Designing a nanobody against an ABM domain-containing protein

The target, an ABM domain-containing protein or one domain of it: MAVLVHSEGADWNQELYQATFDRVIPDRSDPPAGLIAHFAGPVEQGGWQVVDVWESEEAFRRFMEEAVLPAAKDLGAPPFDSHLGEVRNSLIP

The starting nanobody: QVQLQESGGGLVQAGGSLRLSCTTSGRGPVIFALSWFRQAPGEEREFVGAIQWDSGKTYYADSVKGRFTISRDNAKNTFYLQMNSLKTEDTAVYYCAAGTSSRYDTPELYDYWGQGTQVTVSS

Predicted starting complex, target first:
């Protein structure tokens, strides 16, 4: 079922995030299969965070392995961690 | 915290086989790679092999290719190192590791480590 994913990298910033995003989602009208929602922004005390909703953990993992992690490696990006949560309610006005 | 526990180590004669297990548990970040490393006395930890979580692709050090096989059982939260045709130079403490990177062959890329299990290959 759908999953919440919170990702955070203490040494990430807007510029590195945007470079990674542009590589992995070059066309906004053609998002990765299984992505429901994507939100990203700075962390008040430094770093960058992303909150996603995916149709399944498998869809999230596939996009990470096939696109995001290779792109981050190519860009020399610092580490980030992702944590999964269960979607138990949703509202998108 | 992600926790890793190795088992299956022991004493085996050269030419023999042994299967190591690594059981994962606990809460933590999503893991994308699982690996085995080994360390002989007085040496640095040496990469043995890895498996990527989603694709199931495996990678091996040249010294073990064709003799060692990594597999995973998601239902048991366990991955394995099957070691065949063992040699005395395979004697070491074997460690399993888990990480959040697609890179796999450097100890610094892994955030979580087991305590190690001794494998001793006698002549």
């Amino acid at each position: 079922m759908a999953v919440l994913v919170h990702s955070e990298g203490a040494d990430w910033n807007q510029e590195l995030y945007q470079a990674t995003f542009d590589r992995v989602i070059p066309d906004r009208s053609d998002p990765p299969a299984g992505l429901i929602a994507h939100f990203a922004g700075p962390v008040e005390q430094g770093g960058w965070q992303v909150v996603d909703v995916w149709e399944s953990e498998e869809a999230f993992r596939r996009f990470m392995e096939e696109a995001v992690l290779p792109a981050a490696k190519d860009l020399g990006a610092p580490p980030f961690d992702s944590h999964l949560g269960e979607v138990r309610n949703s509202l998108i006005p | 915290q992600v926790q890793l526990q190795e088992s299956g180590g022991g004493l085996v004669q050269a030419g023999g086989s042994l299967r190591l297990s690594c059981t994962t548990s606990g809460r933590g970040p999503v893991i994308f790679a699982l690996s085995w490393f080994r360390q002989a006395p007085g040496e640095e930890r040496e990469f043995v092999g890895a498996i990527q979580w989603d694709s199931g692709k495996t990678y091996y050090a040249d010294s073990v290719k064709g003799r060692f096989t990594i597999s995973r059982d998601n239902a048991k939260n366990t991955f394995y190192l099957q070691m065949n045709s063992l040699k005395t130079e395979d004697t070491a403490v074997y460690y399993c590791a888990a990480g959040t990177s697609s890179r796999y062959d450097t100890p610094e890329l892994y955030d979580y480590w087991g305590q190690g299990t001794q494998v001793t290959v006698s002549s």

The site combines a helical stretch of the target, Phe60 to Lys73, with a loop and a strand running from Phe80 to Leu84. The binder's CDR1 loop spans helix and strand, CDR2 meets Arg61 and Glu65, and CDR3 reaches Leu69 and Lys73. Numbering is sequential along each chain; residues named here between 58 and 84 are the target's, and all others are the binder's. Every structure and binding change comes from computation, not measurement.

1. Problem: Would G28S loosen the binder's predicted grip? Solution: Yes, it loosens in the model. Gly28 in CDR1 only grazes target His83, yet the serine candidate cannot be placed reliably. The loop may need glycine's backbone freedom.

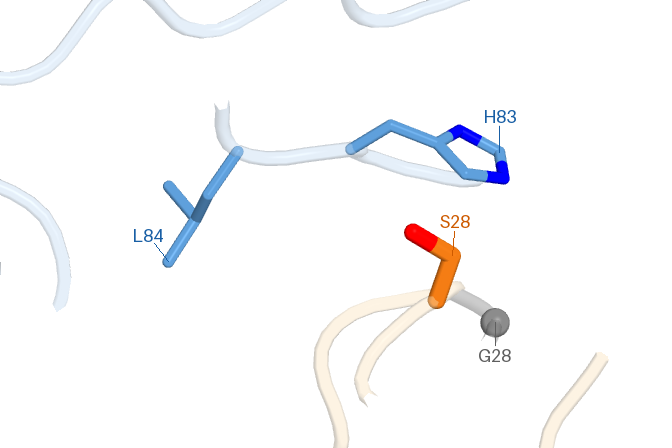
G28S beside target His83 and Leu84, with the old side chain gray, the new one orange and target residues blue. These views use one predicted model apiece and draw its polar contacts as dashes; the text goes by what most predictions agree on, which may be fewer bonds.

2. Problem: Does P29S/F32N strengthen binding? Solution: No, predicted binding gets weaker. In CDR1, Pro29 rests against target Asp81 and His83, and Phe32 against Phe60, Arg61, Met64 and Leu69. The candidate has no dependable pose, perhaps because small polar groups cannot replace this packing.

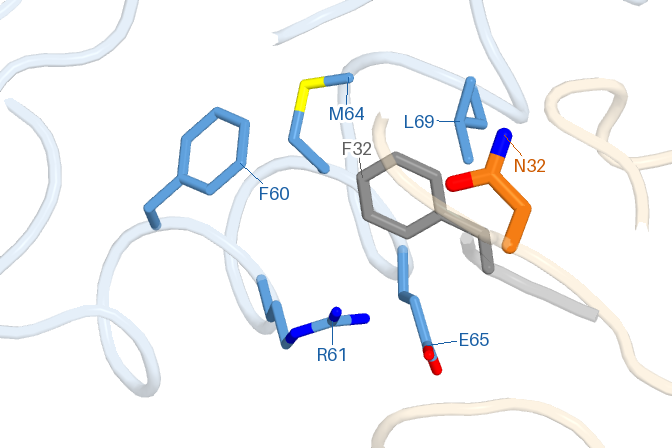
F32N, overlaid on the earlier pose, near target Phe60, Arg61, Met64 and Leu69.

3. Problem: Does V30I/S55N hurt binding? Solution: Yes, it is predicted to hurt. Binder Val30 pairs its backbone with target Ser82 and fits against Phe60 and Leu84, while Ser55's backbone hydrogen-bonds to Glu65. Either larger replacement could crowd its site, but the new pose is too uncertain to tell.

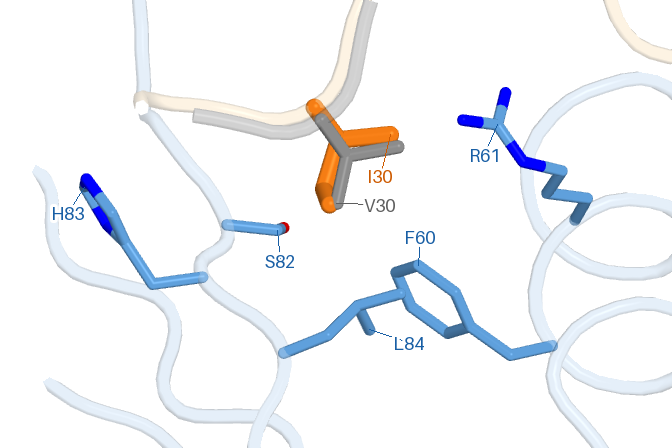
V30I, overlaid on the earlier pose, near target Phe60, Ser82 and Leu84.

4. Problem: Is F32R better, worse or a tie? Solution: Worse, by prediction. The phenyl ring's contacts give way to an uncertain pose. A charged side chain probably suits the greasy patch of target Phe60, Met64 and Leu69 poorly, and the start remains the running best.

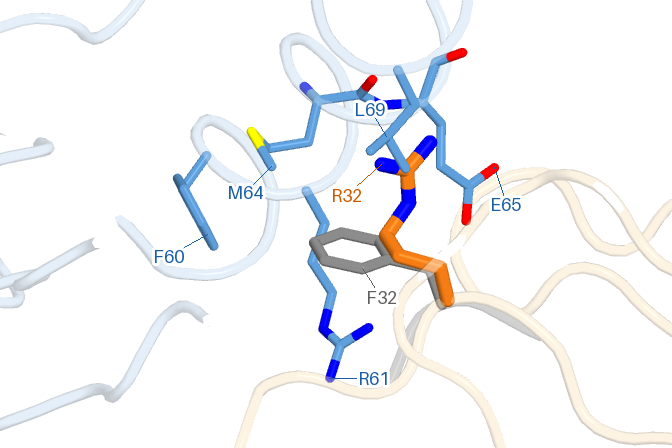
F32R, overlaid on the earlier pose, near target Phe60, Arg61, Met64 and Leu69.

5. Problem: Would S102A/R103Y lose grip on the target? Solution: No, its predicted grip tightens greatly, making it the running best. In CDR3, Ala102 keeps serine's contact with target Leu69 and adds Lys73. Tyr103 lies against Lys73, as arginine did, and also hydrogen-bonds to its backbone. Elsewhere, binder Gln52 and Ser55 gain contacts with Glu65, and Thr100 bonds to Phe80's backbone. Removing a positive charge beside lysine may help, though neither replacement is tested alone.

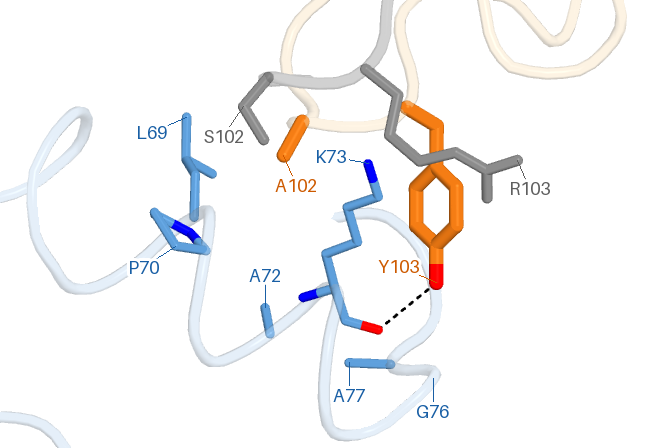
S102A/R103Y near target Leu69, Lys73 and Ala77.

6. Problem: Does G28H/T100H strengthen binding? Solution: No, computed binding gets far weaker. Thr100 in CDR3 hydrogen-bonds to target Asp81 and the backbone of Phe80, while Gly28 skims His83. With two histidines, no trustworthy pose emerges; their rings may be too bulky beside the strand.

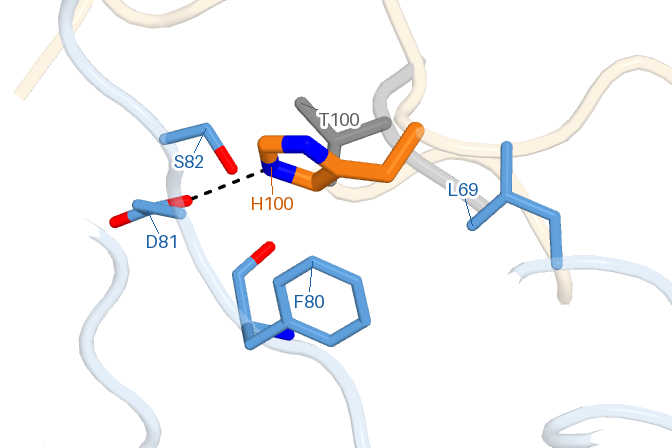
T100H near target Leu69, Phe80, Asp81 and Ser82.

7. Problem: Does P29K/W53Q hurt binding? Solution: No, predicted binding is essentially unchanged, and the running best stands. Binder Lys29 forms a salt bridge with target Asp81 but gives up proline's contact with His83. In CDR2, Gln53 only brushes Arg61, where tryptophan packed. Gains and losses may cancel.

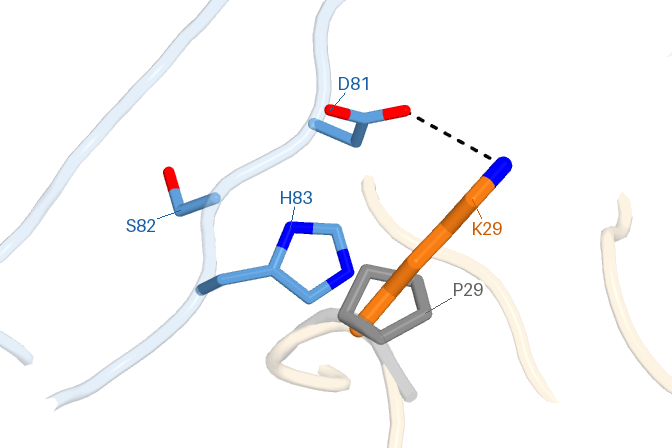
P29K near target Asp81, Ser82 and His83.

8. Problem: Does D54G/T100G rank better, worse or level? Solution: Far worse in the model. Gly54 in CDR2 keeps the backbone bond to target Glu65 but loses aspartate's packing against Arg61. Gly100 loses threonine's hydrogen bonds to Phe80 and Asp81. The glycines may also make both loops floppier.

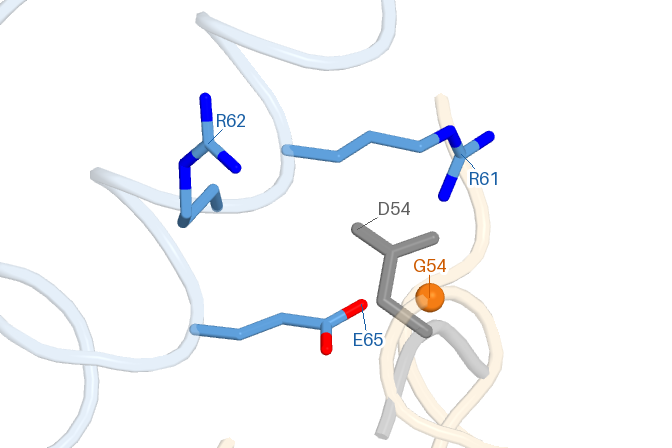
D54G near target Arg61, Arg62 and Glu65.

9. Problem: Would S101T lose grip? Solution: Yes, its grip is expected to loosen. Ser101 in CDR3 lightly touches target Leu69, whereas threonine makes no lasting contact. Binder Asp54 even gains a salt bridge with Arg61, so the contacts do not readily explain the decline.

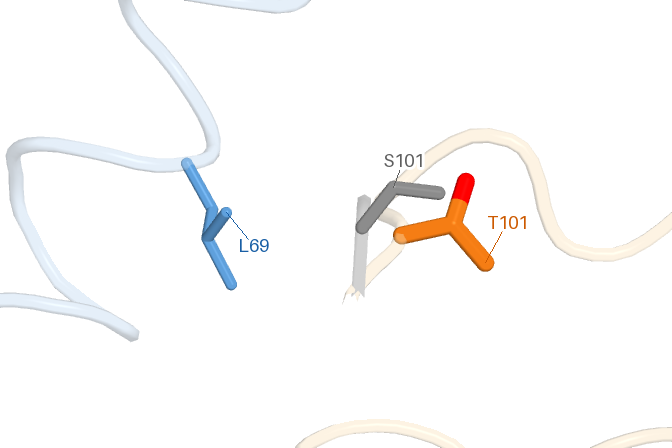
S101T near target Leu69.

10. Problem: Does D111R strengthen binding? Solution: Yes, predicted binding strengthens, and this candidate becomes the running best. Asp111 in CDR3 puts a negative charge near target Asp81; arginine turns that likely repulsion into a salt bridge. The loop also adjusts: Ser101 meets Pro79, Ala102's backbone bonds to Lys73, Tyr103 moves its hydrogen bond to Ala77's backbone, and Thr100 releases Asp81.

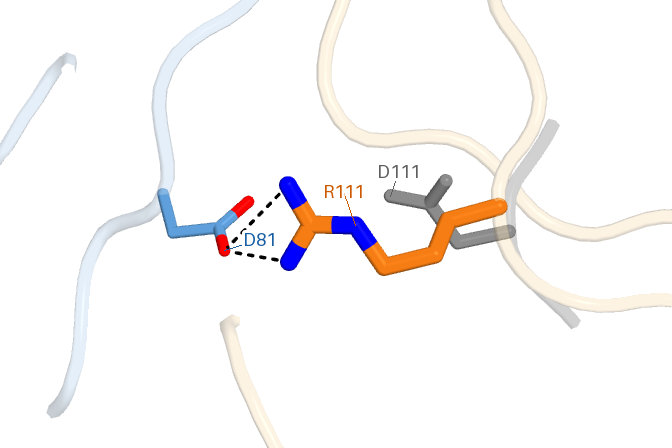
D111R near target Asp81.

11. Problem: Does D54G/Y103L hurt binding? Solution: Yes, modelled binding suffers. Binder Asp54 now has both packing and a salt bridge with target Arg61, and glycine forfeits them. Leu103 retains none of tyrosine's steady contacts with Lys73 and Ala77, plausibly because it is shorter and lacks a hydroxyl.

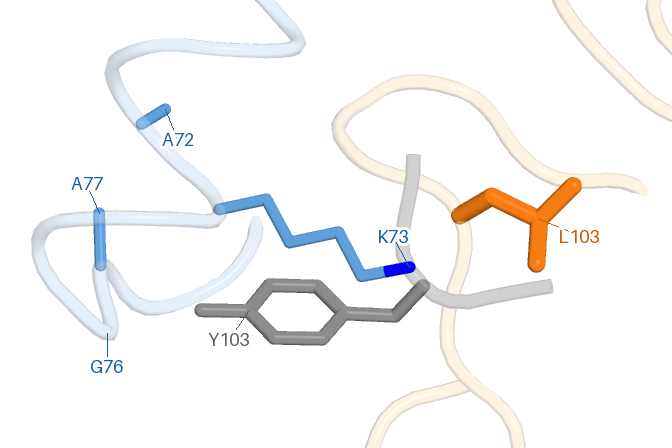
Y103L near target Ala72, Lys73, Gly76 and Ala77.

12. Problem: Is L34I/D54G better, worse or a tie? Solution: A predicted tie, so neither replacement is kept. Position 34 in CDR1 has no steady target contact either way, and Gly54 again loses Arg61. Removing a negative charge near target Glu65 may compensate. Unless Ile34 masks a cost, this points to T100G and Y103L as the main liabilities in candidates 8 and 11.

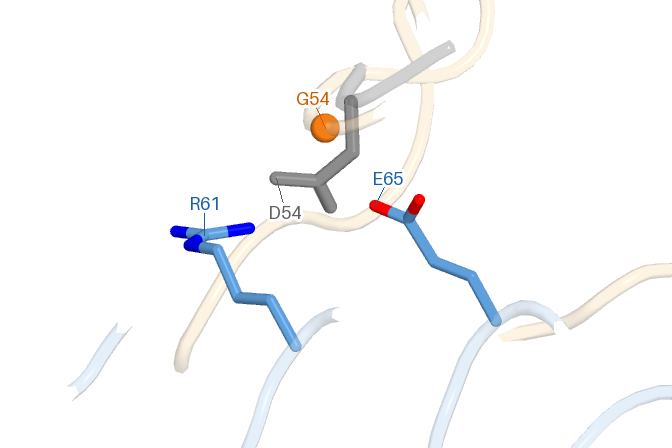
D54G near target Arg61 and Glu65.

13. Problem: Would T100G/L109E lose grip? Solution: Yes, its computed grip loosens sharply. Gly100 loses the bond to target Phe80's backbone. Leu109, also in CDR3, sits against Pro79, which glutamate hardly reaches, and a charge probably suits that nonpolar ring poorly. Binder residues 101 to 103 lose contacts too, suggesting a wider disturbance of the loop.

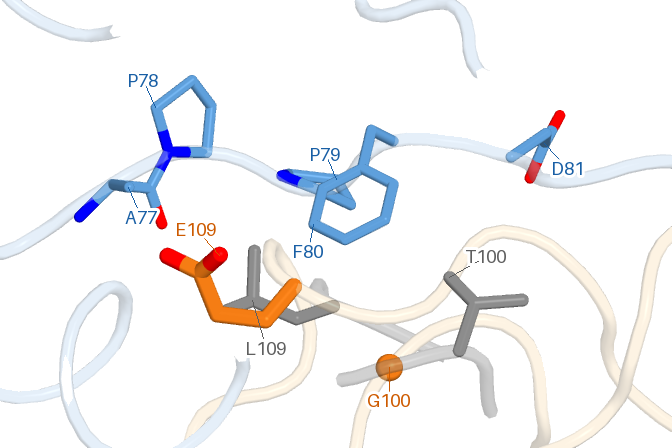
T100G/L109E near target Ala77, Pro79, Phe80 and Asp81.

14. Problem: Does G28Y/F32W strengthen binding? Solution: No, it is predicted to weaken. Binder Tyr28 now leans on target His83, and Trp32 touches the same residues as phenylalanine. However, Pro29 loses His83, Val30 loses Phe60, and Ile31 loses its backbone bond to Arg61. The larger rings may displace CDR1, outweighing new hydrogen bonds from Thr100 and Tyr112 to Asp81.

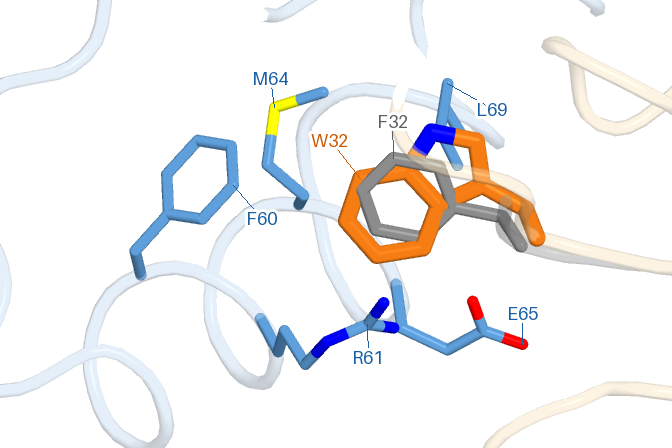
F32W near target Phe60, Arg61, Met64 and Leu69.

15. Problem: Does P29T/I31L hurt binding? Solution: Yes, severely in the prediction. Binder Thr29 trades proline's packing against target Asp81 and His83 for a hydrogen bond to His83, while Leu31 keeps the backbone bond to Arg61. Gly28 gains a backbone bond with Leu84, but CDR2 and CDR3 lose contacts. A reshaped CDR1 may shift how the binder sits.

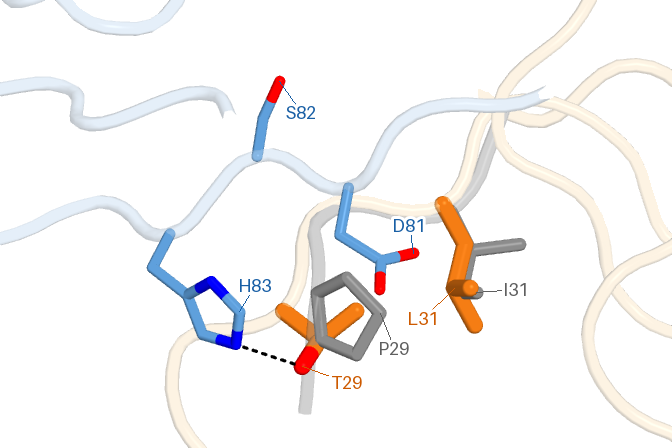
P29T/I31L near target Asp81, Ser82 and His83.

16. Problem: Does D54Q/A102L come out better, worse or tied? Solution: Worse, as computed. Binder Gln54 removes the like charge near target Glu65 but sacrifices the Arg61 salt bridge. Leu102 keeps Leu69 and exchanges Lys73 for Pro70. Gln52, Ser55 and Thr100 also lose contacts, so the added bulk may hold the loops away.

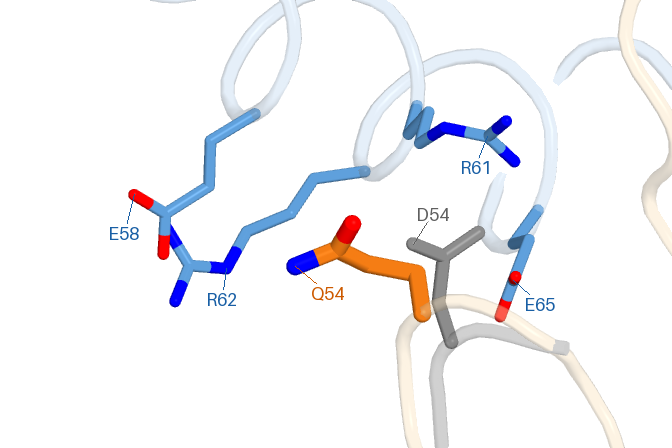
D54Q near target Glu58, Arg61, Arg62 and Glu65.

17. Problem: Would A33V/L34I lose grip? Solution: No, its predicted grip tightens, and it becomes the running best. Neither CDR1 position steadily touches the target before or after, and Ala102 loses its backbone bond to Lys73. The contacts do not explain the gain; better internal support for CDR1 is one possibility.

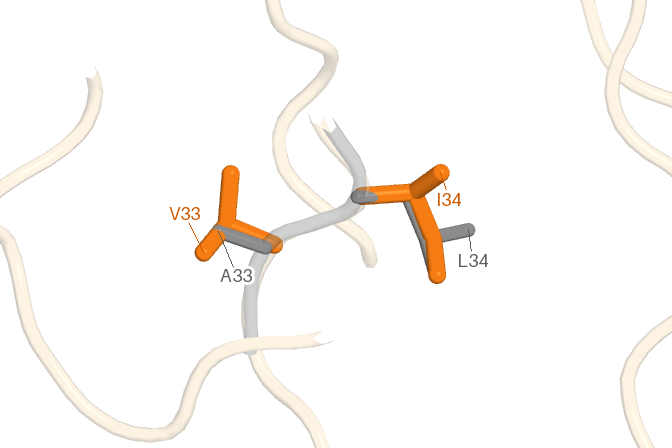
A33V/L34I, with no target residue close enough to draw.

The best design overall carries A33V/L34I/S102A/R103Y/D111R. It ranks far above the start, with a confidently predicted interface.

Its sequence: QVQLQESGGGLVQAGGSLRLSCTTSGRGPVIFVISWFRQAPGEEREFVGAIQWDSGKTYYADSVKGRFTISRDNAKNTFYLQMNSLKTEDTAVYYCAAGTSAYYDTPELYRYWGQGTQVTVSS

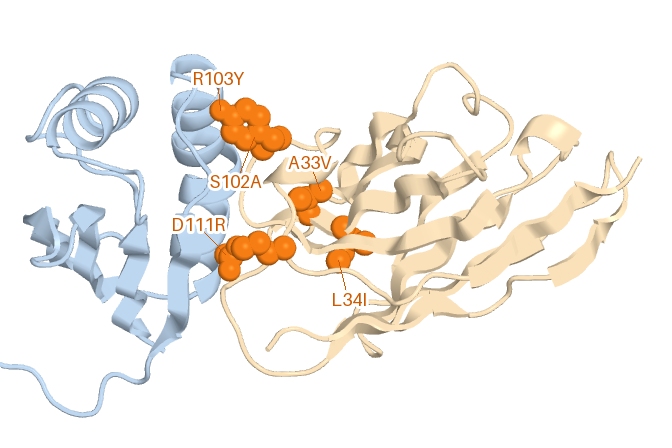
The whole final complex, with the target pale blue, the binder pale orange and side chains that differ from the start as orange spheres.

What does this target want from a binder? In CDR1, the predictions favor closely fitted nonpolar side chains: Pro29 against target Asp81 and His83, Val30 paired with the strand at Ser82, and Phe32 on the Phe60, Met64 and Leu69 patch. They also favor glycine at 28 and, as a pair, the branched Val33 and Ile34. In CDR2, polar Gln52, Asp54 and Ser55 meet target Arg61 and Glu65, although Asp54's side chain appears dispensable in at least one setting.

In CDR3, they favor hydrogen-bonding Thr100 beside target Phe80, small Ser101 and Ala102, aromatic Tyr103 at Lys73 and Ala77, nonpolar Leu109 on Pro79, and positive Arg111 opposite Asp81. They disfavor arginine at 32, threonine at 101 and a negative charge at 111. On the less certain evidence of paired replacements, they also argue against glycine or histidine at 100 and extra bulk where the loops already fit closely.